Interviewer: What kind of surface does the binder cover?

Designer: A patch of loops and neighbouring helices, mixing charged and hydrophobic side chains, on an SGNH hydrolase-type esterase domain-containing protein from a Candidatus Rokubacteria bacterium. Every structure and outcome here is computed, with effects on binding inferred from models of the complex rather than measured.

Interviewer: The target sequence is: MTAEQMIAGLKQLAVRARTAGIKIFGGTLLPFENETFLPGAWTPAREKTRQAVNEWIREGGAFDAVIDFDQALRDPEHPTSMVPAYDCGDHLHPGDLGYTKMGDAIELKLFE

The starting binder, a nanobody, is: EVQLVESGGGLVQAGGSLRLSCVASGISFIIPRMAWYRQPPGNERDWVATIAGKNTEYADSVKGRFTVSRDNAKNTLYLQMNSLEPEDTATYYCWDAFRDIWGQGTLVTVSS

This is the structural model for those sequences.
């Protein structure tokens, strides 16, 4: 799936929400380099796709607000991976601290 | 709570330039749709410029002289004002389209 195909799908969801008078929030995609859940799923090309989709989520203007999960959980030293403490160990799924960090990023001010 | 704080206003000679900043504090999410307004002394608040993601729009009176931009990493909206005229004298306000909130304003005075 290309970045263009993913973005087209997200645009369609945003248009449907706006037509229905529903606020829609975007969330950026988490990094998954070296993930072991589906071996070989991560590639440099898929990382480029993730970054392109995330840039569009941040900058495309389609969402009423954007929750930057990628920035919240990614390792500043290795930004294609999660901070190790947030990782459950498979480099794909957050552990307890990671899910807590994601929950904290969904600030109550979004719903007020 | 979300707070918008404008800065960068001041006294400037006609033909001069200023850069205004608006920092959105107290949140970690991105607000893609923001705007600048201005209120000349004794007058109504007038729209100046809007940014929605990468898209920008300008009032005819400032087109070509003012540039709106943003830095999502700093939660900061900018207004670069060039070729200032005495008619640009106003209190400039930042507006958050998502929550319909305003900053306190920053005064710009353009002398002849």
């Amino acid at each position: 799936m290309t970045a263009e195909q993913m973005i087209a799908g997200l645009k369609q969801l945003a248009v449907r929400a706006r037509t229905a008078g529903i606020k829609i929030f975007g969330g950026t995609l988490l990094p998954f380099e070296n993930e072991t859940f589906l071996p070989g799923a991560w590639t440099p090309a898929r990382e480029k796709t993730r970054q392109a989709v995330n840039e569009w989520i941040r900058e495309g203007g389609a969402f009423d607000a954007v929750i930057d999960f990628d920035q919240a959980l990614r390792d500043p030293e290795h930004p294609t991976s999660m901070v190790p403490a947030y990782d459950c160990g498979d480099h794909l799924h957050p552990g307890d601290l990671g899910y807590t960090k994601m929950g904290d990023a969904i600030e109550l001010k979004l719903f007020e | 709570e979300v707070q918008l704080v404008e800065s960068g206003g001041g006294l400037v000679q006609a033909g001069g330039s200023l850069r205004l900043s608006c920092v959105a504090s107290g949140i970690s999410f991105i607000i893609p749709r923001m705007a600048w307004y201005r209120q000349p002394p004794g007058n109504e608040r007038d729209w100046v410029a809007t940014i929605a993601g990468k898209n920008t729009e300008y009032a005819d009176s400032v087109k070509g002289r003012f540039t709106v931009s943003r830095d999502n990493a700093k939660n900061t909206l900018y207004l670069q004002m060039n070729s200032l005229e005495p008619e640009d004298t106003a209190t400039y306000y930042c507006w958050d389209a998502f929550r319909d909130i305003w900053g306190q304003g920053t005064l710009v005075t353009v002398s002849s």

Numbering runs sequentially along each chain, without an antibody scheme. Each variant is built on and compared with the best design so far, the incumbent. What does Gly53Val in the binder's CDR2 do?

Designer: Computed binding goes down sharply. Gly53 only grazes the target's Glu59, Gly60 and Gly61, and with valine the complex cannot be placed reliably. Glycine may allow a close approach or a backbone turn that valine cannot.

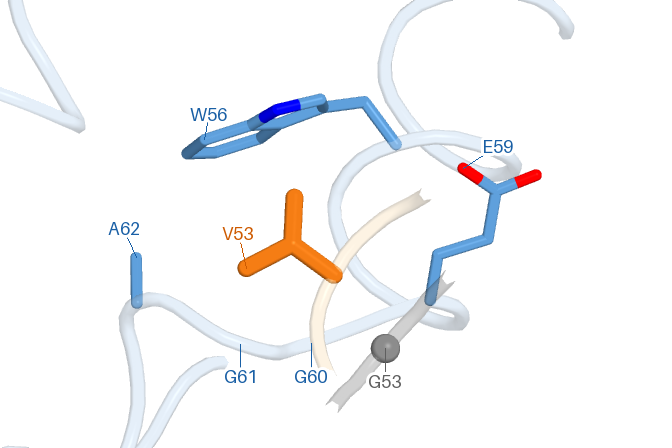
Gly53Val near the target's Glu59, Gly60 and Gly61, with the old side chain gray, the new one orange and target residues blue. Only one of the repeated predictions is pictured each time, with dashes for its possible hydrogen bonds; a bond that most other predictions lack is treated as absent in the text.

Interviewer: And Pro32Arg, in CDR1?

Designer: It ranks lower. Pro32 lightly brushes the target's loop at Gly61 and Phe63 through Val66. Arginine might seem a partner for the target's Asp64, but the model finds no dependable arrangement, perhaps because the side chain is too long.

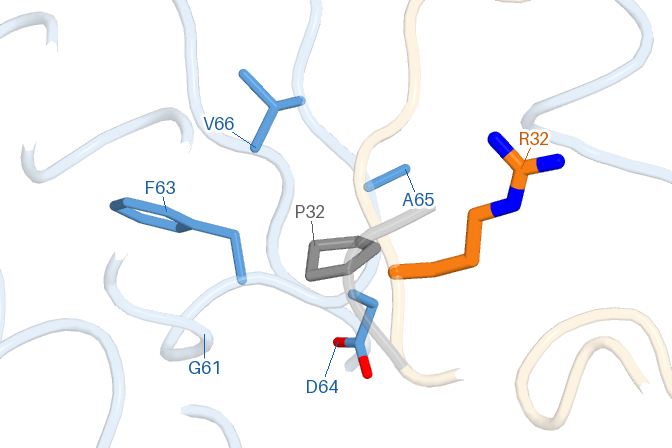
Pro32Arg laid onto the earlier pose, beside the target's Phe63, Asp64 and Ala65.

Interviewer: What about Phe98Leu, in CDR3?

Designer: The modelled interface improves, and this becomes the incumbent. Phe98 rests against the target's Lys23, Phe25, Asp64, Ala65 and Leu110. Leucine gives up Ala65 and Leu110 but gains a backbone hydrogen bond to Lys23. A smaller hydrophobic group plausibly lets the loop settle closer.

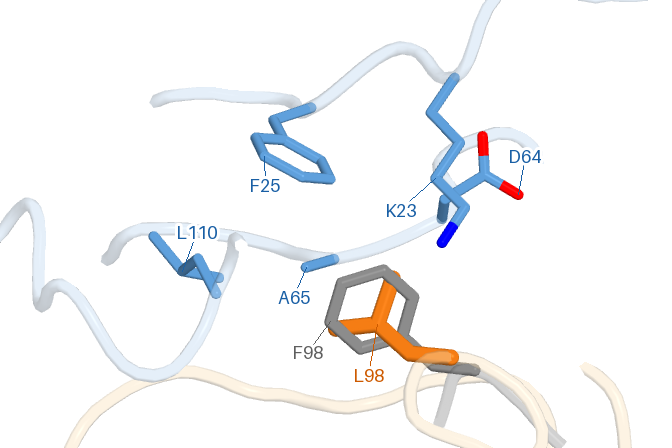
Phe98Leu with the target's Lys23, Phe25, Asp64, Ala65 and Leu110.

Interviewer: Suppose the same position takes a charge, with Leu98Arg?

Designer: That is expected to be a much weaker binder. Leucine's fit against the target's Lys23, Phe25 and Asp64 gives way to an uncertain placement. A positive charge probably sits poorly beside that lysine and phenylalanine, despite the nearby aspartate. Leu98 stays.

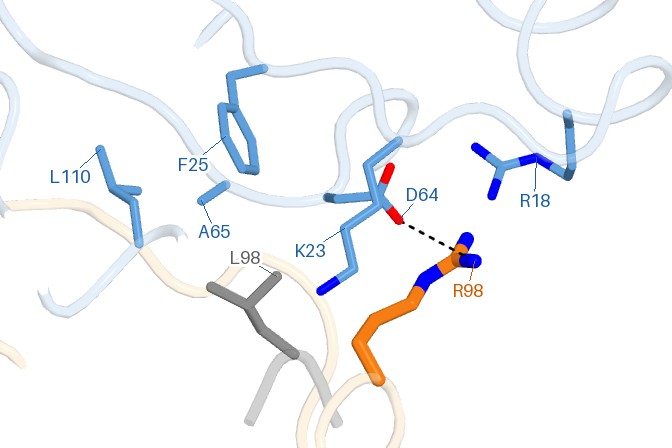
Leu98Arg among the target's Arg18, Lys23, Phe25 and Asp64.

Interviewer: How does Ile30Leu fare in CDR1?

Designer: Computed binding goes up, so it joins Leu98 in the incumbent. Ile30 lies against the target's Arg58 and Val66, pairing backbones with Val66. With leucine the binder shifts, and the side chain meets the target's Phe25, Ile67 and Glu107, a partly hydrophobic spot that should suit it.

The binder's Phe29 now pairs backbones with the target's Asp68 and touches Gln71 and Ala72, while its Val2 and Ile27 leave the target's Lys109. The gain may reflect the whole rearrangement.

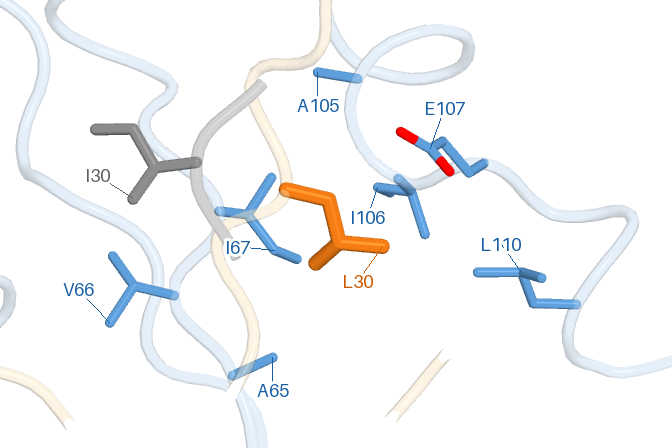
Ile30Leu, with the old binder laid onto the new pose, near the target's Val66, Ile67 and Glu107.

Interviewer: What happens with Phe29Tyr/Pro32Val/Lys54Arg, across CDR1 and CDR2?

Designer: The variant ranks lower, and the pose moves again. Tyr29 trades the target's Asp68 region for Ala65, Glu107 and Leu110. Val32 lies more fully along the target's loop around Asp64 than proline does, and Arg54 keeps lysine's contacts with the target's Glu59 while adding a salt bridge to Glu55. The binder's Leu30 swings over to the target's Arg58 and Val66. These contacts don't explain the decline, and no single mutation can be blamed.

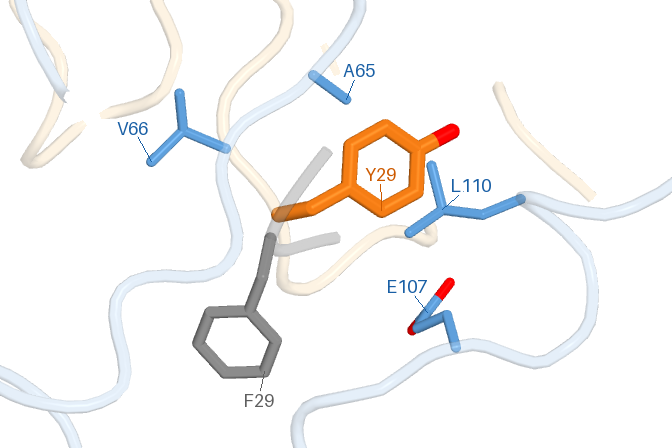
Phe29Tyr, with the old binder laid onto the new pose, beside the target's Ala65, Glu107 and Leu110.

Interviewer: And Leu30Tyr/Arg33Tyr/Ala52Asn, in the same two loops?

Designer: The modelled interface deteriorates badly, leaving no trustworthy pose. In the incumbent, Leu30 sits by the target's Phe25 and Ile67, Arg33 forms a salt bridge with its Asp64, and Ala52 skims its Glu59 and Gly61. Added bulk or the lost charge could be responsible, but the effects are entangled.

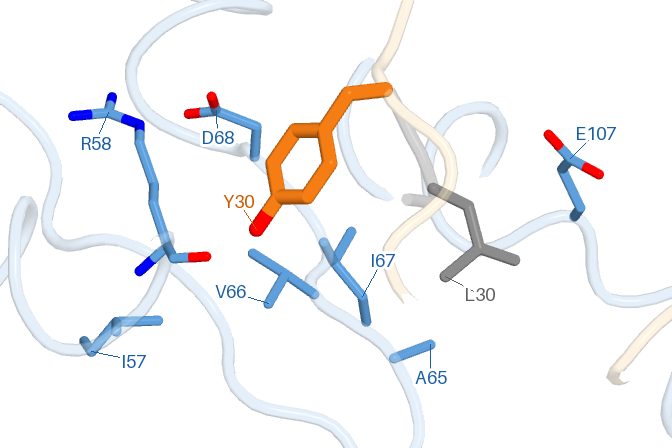
Leu30Tyr laid onto the earlier pose, near the target's Val66, Ile67 and Glu107.

Interviewer: What does Gly53Arg do?

Designer: It is expected to hurt greatly. The glycine just reaches the target's Arg58, Glu59 and Gly61, and arginine yields no credible placement. Any attraction to Glu59 apparently cannot make up for replacing glycine.

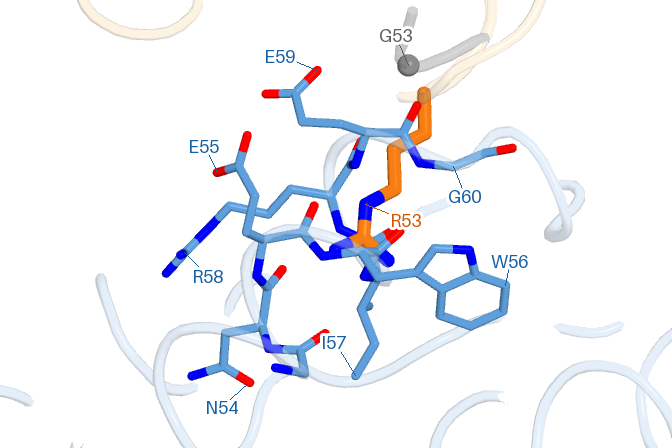
Gly53Arg laid onto the earlier pose, beside the target's Glu55, Arg58 and Glu59.

Interviewer: How about Arg99His, in CDR3?

Designer: Computed binding falls steeply. Arg99 makes a salt bridge with the target's Glu107 and leans on its Leu110. With histidine, which is shorter and mostly neutral, the model cannot settle the complex. The incumbent's pose may depend on that bridge.

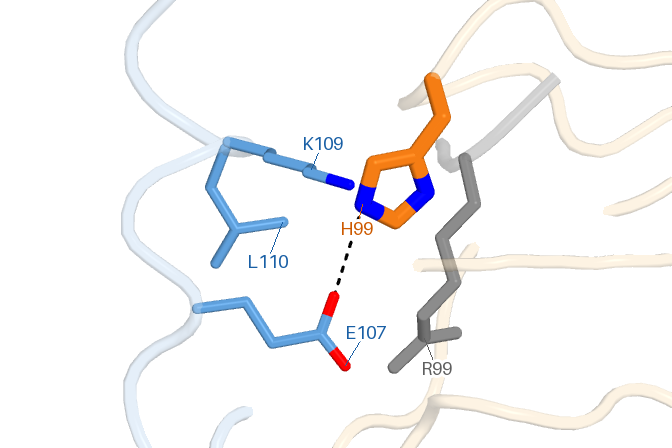
Arg99His with the target's Glu107, Lys109 and Leu110.

Interviewer: And Leu30Tyr on its own?

Designer: It is expected to be a weaker binder. The pose shifts, and tyrosine leaves leucine's site for the target's Arg58, Val66 and Asp68, pairing backbones with Val66 and hydrogen bonding to Asp68 and Gln71. The binder's Phe29 loses its contacts there, though Gly26 and Ile27 reach the target's Lys109. The new bonds seemingly don't repay what is displaced. This drop is milder than the triple mutant's, suggesting that Arg33Tyr, Ala52Asn or both add to the damage.

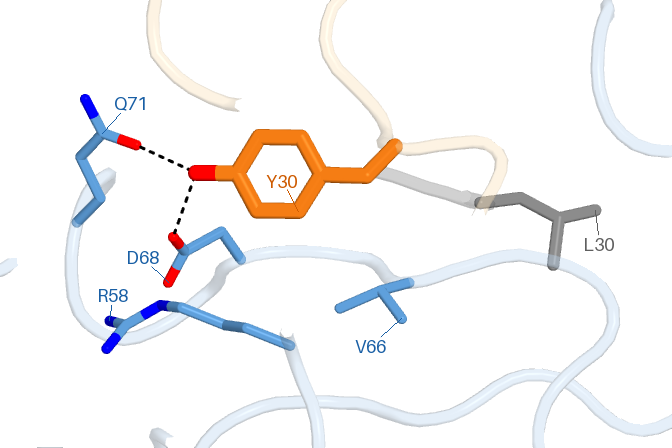
Leu30Tyr, with the old binder laid onto the new pose, among the target's Arg58, Val66, Asp68 and Gln71.

Interviewer: What comes of Gly53His?

Designer: It ranks far lower. Where glycine skirts the target's Arg58, Glu59 and Gly61, a histidine ring leaves the docking unresolved, much as valine and arginine do.

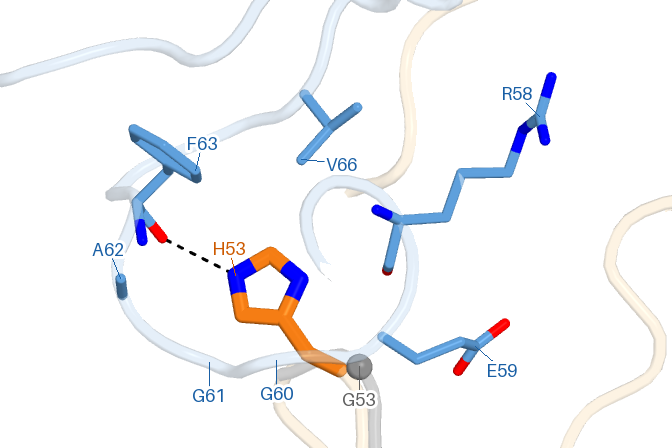
Gly53His near the target's Arg58, Glu59, Gly60 and Gly61.

Interviewer: And Gly53Ala?

Designer: Computed binding drops heavily here too. One added methyl group beside the same target residues is enough to make the pose unreliable. That suggests either a very tight space or a backbone shape that needs glycine.

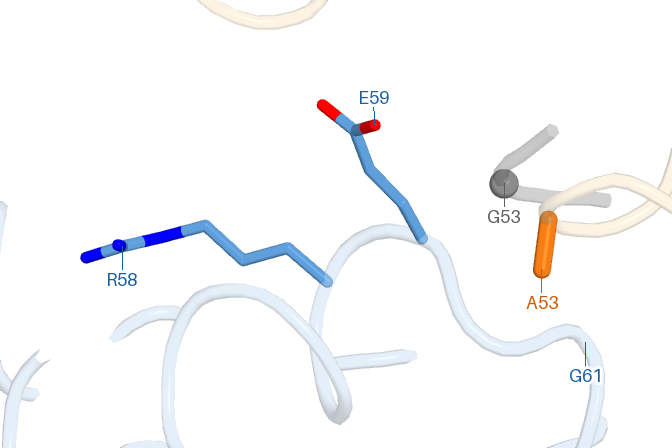
Gly53Ala beside the target's Arg58, Glu59 and Gly61.

Interviewer: What about Ser28Asn, in CDR1?

Designer: The modelled interface deteriorates. Ser28 hydrogen bonds to the target's Glu107, whereas asparagine hardly reaches it. Both are polar, so serine's short hydroxyl probably has the better geometry.

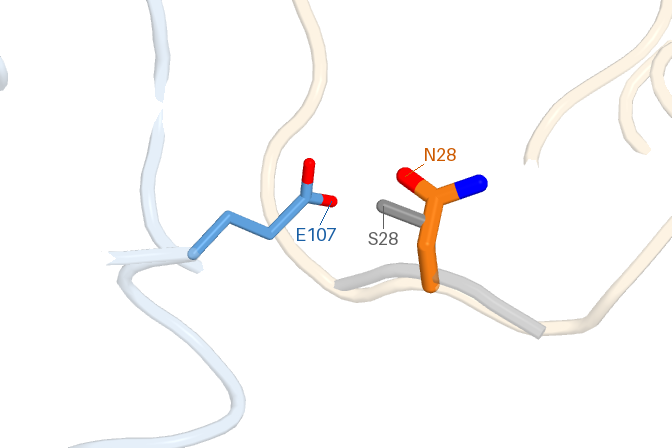
Ser28Asn with the target's Glu107.

Interviewer: How does Arg99Ser compare?

Designer: It is expected to be a far weaker binder, with no well-defined placement. Serine can replace neither arginine's salt bridge to the target's Glu107 nor its contact with Leu110. Like histidine, it suggests that this pose relies on arginine's reach and charge.

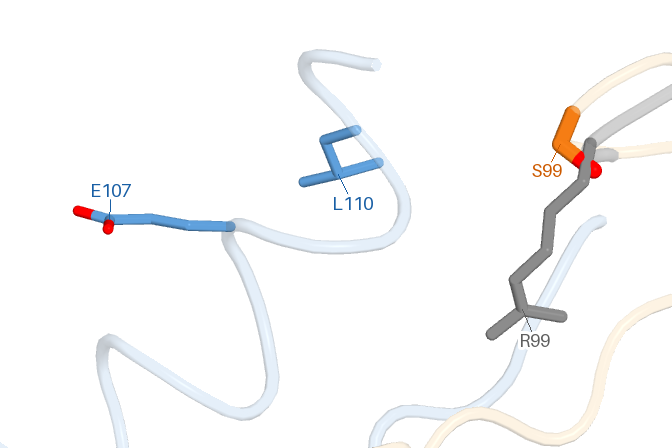
Arg99Ser near the target's Glu107 and Leu110.

Interviewer: And Leu30Ile/Asn55Arg/Glu57Asn, spanning CDR1 and CDR2?

Designer: Together they are expected to hurt. Ile30 keeps the target's Glu107 but loses Phe25 and Ile67. Arg55 rests on the target's Gly60 and Gly61, which asparagine only grazes, and binder position 57 makes no lasting contact either way. The lost hydrophobic packing fits the earlier preference for leucine, though the other mutations may contribute.

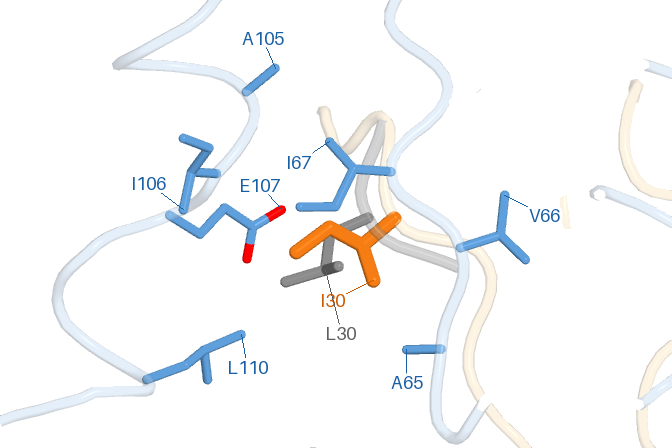
Leu30Ile near the target's Val66, Ile67, Glu107 and Leu110.

Interviewer: What does Arg33His do in CDR1?

Designer: It ranks lower. Arginine's salt bridge with the target's Asp64 becomes simple packing, plus a hydrogen bond to the target's Phe63 backbone. The binder's Leu30 and Leu98 both lose the target's Phe25, although its Ile31 gains Arg58 and Val66. Giving up the charge pair and that hydrophobic contact probably outweighs the additions.

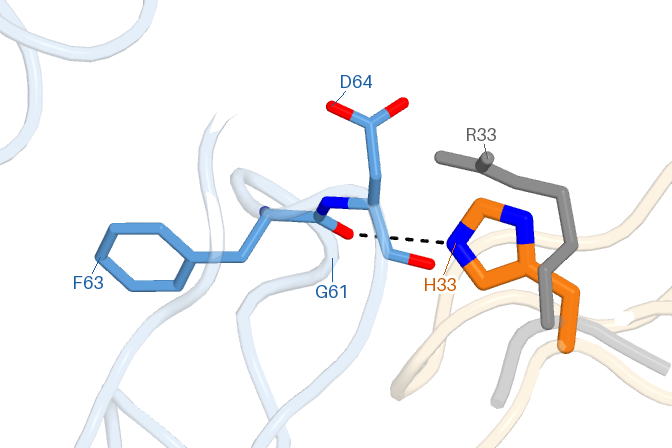
Arg33His with the target's Gly61, Phe63 and Asp64.

Interviewer: And Gly53Lys?

Designer: The modelled interface deteriorates severely. Glycine's light contact with the target's Arg58, Glu59 and Gly61 is again replaced by an uncertain pose. A flexible side chain does no better at holding the complex than a branched or tiny one, so Gly53 stays.

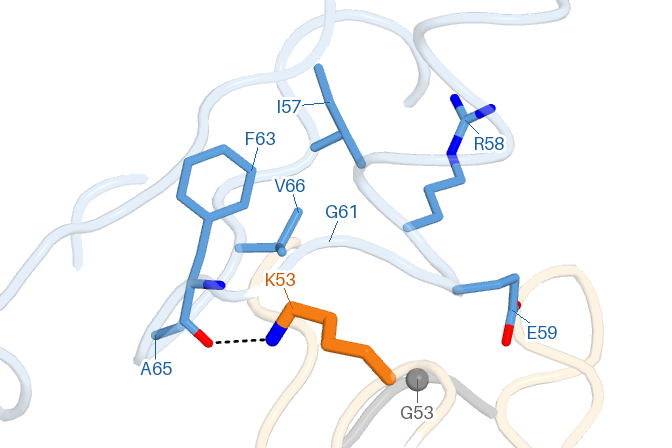
Gly53Lys near the target's Arg58, Glu59, Gly61 and Val66.

Interviewer: What about Phe29Tyr/Pro32Val/Arg99His?

Designer: Computed binding goes up substantially, and all three enter the incumbent. The pose shifts. Tyr29 leaves the target's Asp68 region to lie against Glu107, Lys109 and Leu110, hydrogen bonding to the Lys109 backbone. Val32 lines the target's Gly61, Phe63, Asp64 and Ala65 and pairs backbones with Asp64, using a position that proline leaves without an amide hydrogen. His99 exchanges arginine's salt bridge for a hydrogen bond to the target's Lys109 backbone. The binder's Val2, Gly26 and Ile27 also engage Lys109, while its Leu30 moves to the target's Arg58 and Val66.

Arg99His alone ranks far lower, and the other two rank lower when joined by Lys54Arg, so the credit belongs to the combination. Presumably the shifted pose no longer needs arginine's bridge.

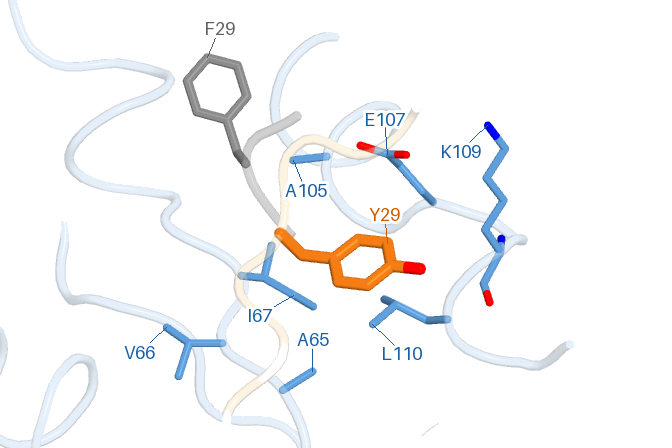
Phe29Tyr with the target's Ala65, Glu107, Lys109 and Leu110.

Interviewer: And Tyr29His on that background?

Designer: It ranks much lower. Histidine hydrogen bonds to the target's Glu107 and still touches Leu110, but loses tyrosine's packing and hydrogen bond at Lys109. The binder's Ile27 also leaves Lys109, and its Val32 loses the backbone bond to the target's Asp64. Tyrosine's longer ring and hydroxyl seem to hold the surrounding loop in place.

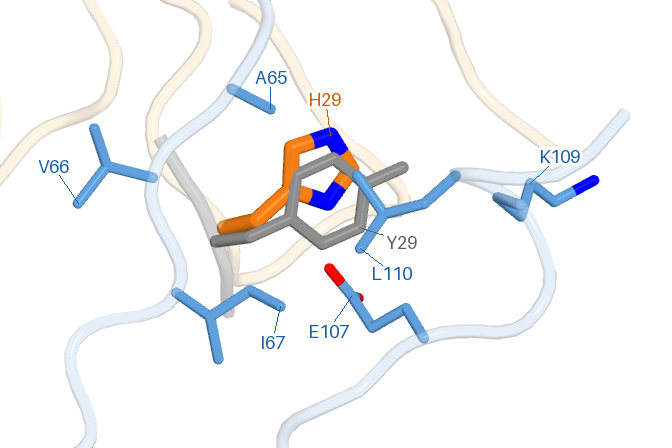
Tyr29His with the target's Glu107, Lys109 and Leu110.

Interviewer: Which design comes out best overall?

Designer: The one carrying Phe29Tyr/Ile30Leu/Pro32Val/Phe98Leu/Arg99His. It is predicted to bind far more strongly than the start, and its interface is modelled with confidence.

Its sequence is: EVQLVESGGGLVQAGGSLRLSCVASGISYLIVRMAWYRQPPGNERDWVATIAGKNTEYADSVKGRFTVSRDNAKNTLYLQMNSLEPEDTATYYCWDALHDIWGQGTLVTVSS

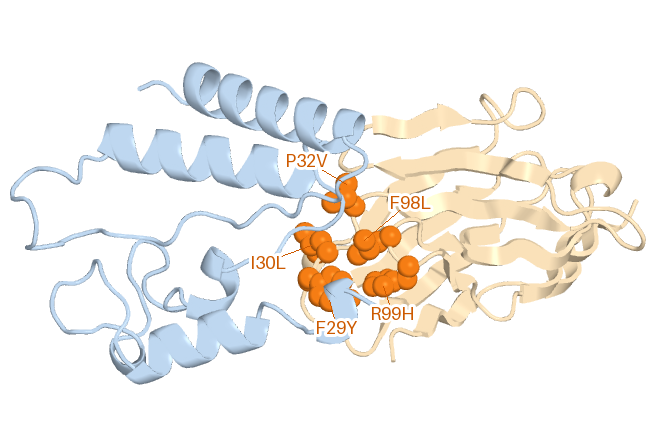
The final complex, with the target pale blue, the binder pale orange and side chains that differ from the start as orange spheres.

Interviewer: So what does this target want from a binder?

Designer: The predictions favor an interface led by CDR1. At the target's Glu107, Lys109 and Leu110, they favor a small hydroxyl at binder position 28 and tyrosine at 29, supported by Val2, Gly26 and Ile27. Along the target's loop from Gly61 to Val66, they favor Leu30 and Val32, aliphatic residues whose backbones pair with it.

In CDR3, the models prefer a compact hydrophobic Leu98 against the target's Lys23 and Phe25. Position 99 depends on context, with arginine favored in the pose where it bridges to the target's Glu107, and histidine only alongside Tyr29 and Val32. On the acidic helix, the binder's Lys54 pairs with the target's Glu55 and Glu59, and its Asn72 bonds to Glu59, while its Asn55 reaches the neighbouring Gly60 backbone.

The predictions argue against every replacement tried for Gly53, against arginine at 32 or 98, and against asparagine at 28, histidine at 29 or tyrosine at 30. They also favor keeping Arg33, though it is tested only in the earlier pose. Throughout, they favor side chains that fit together in one pose over simply adding charge or bulk.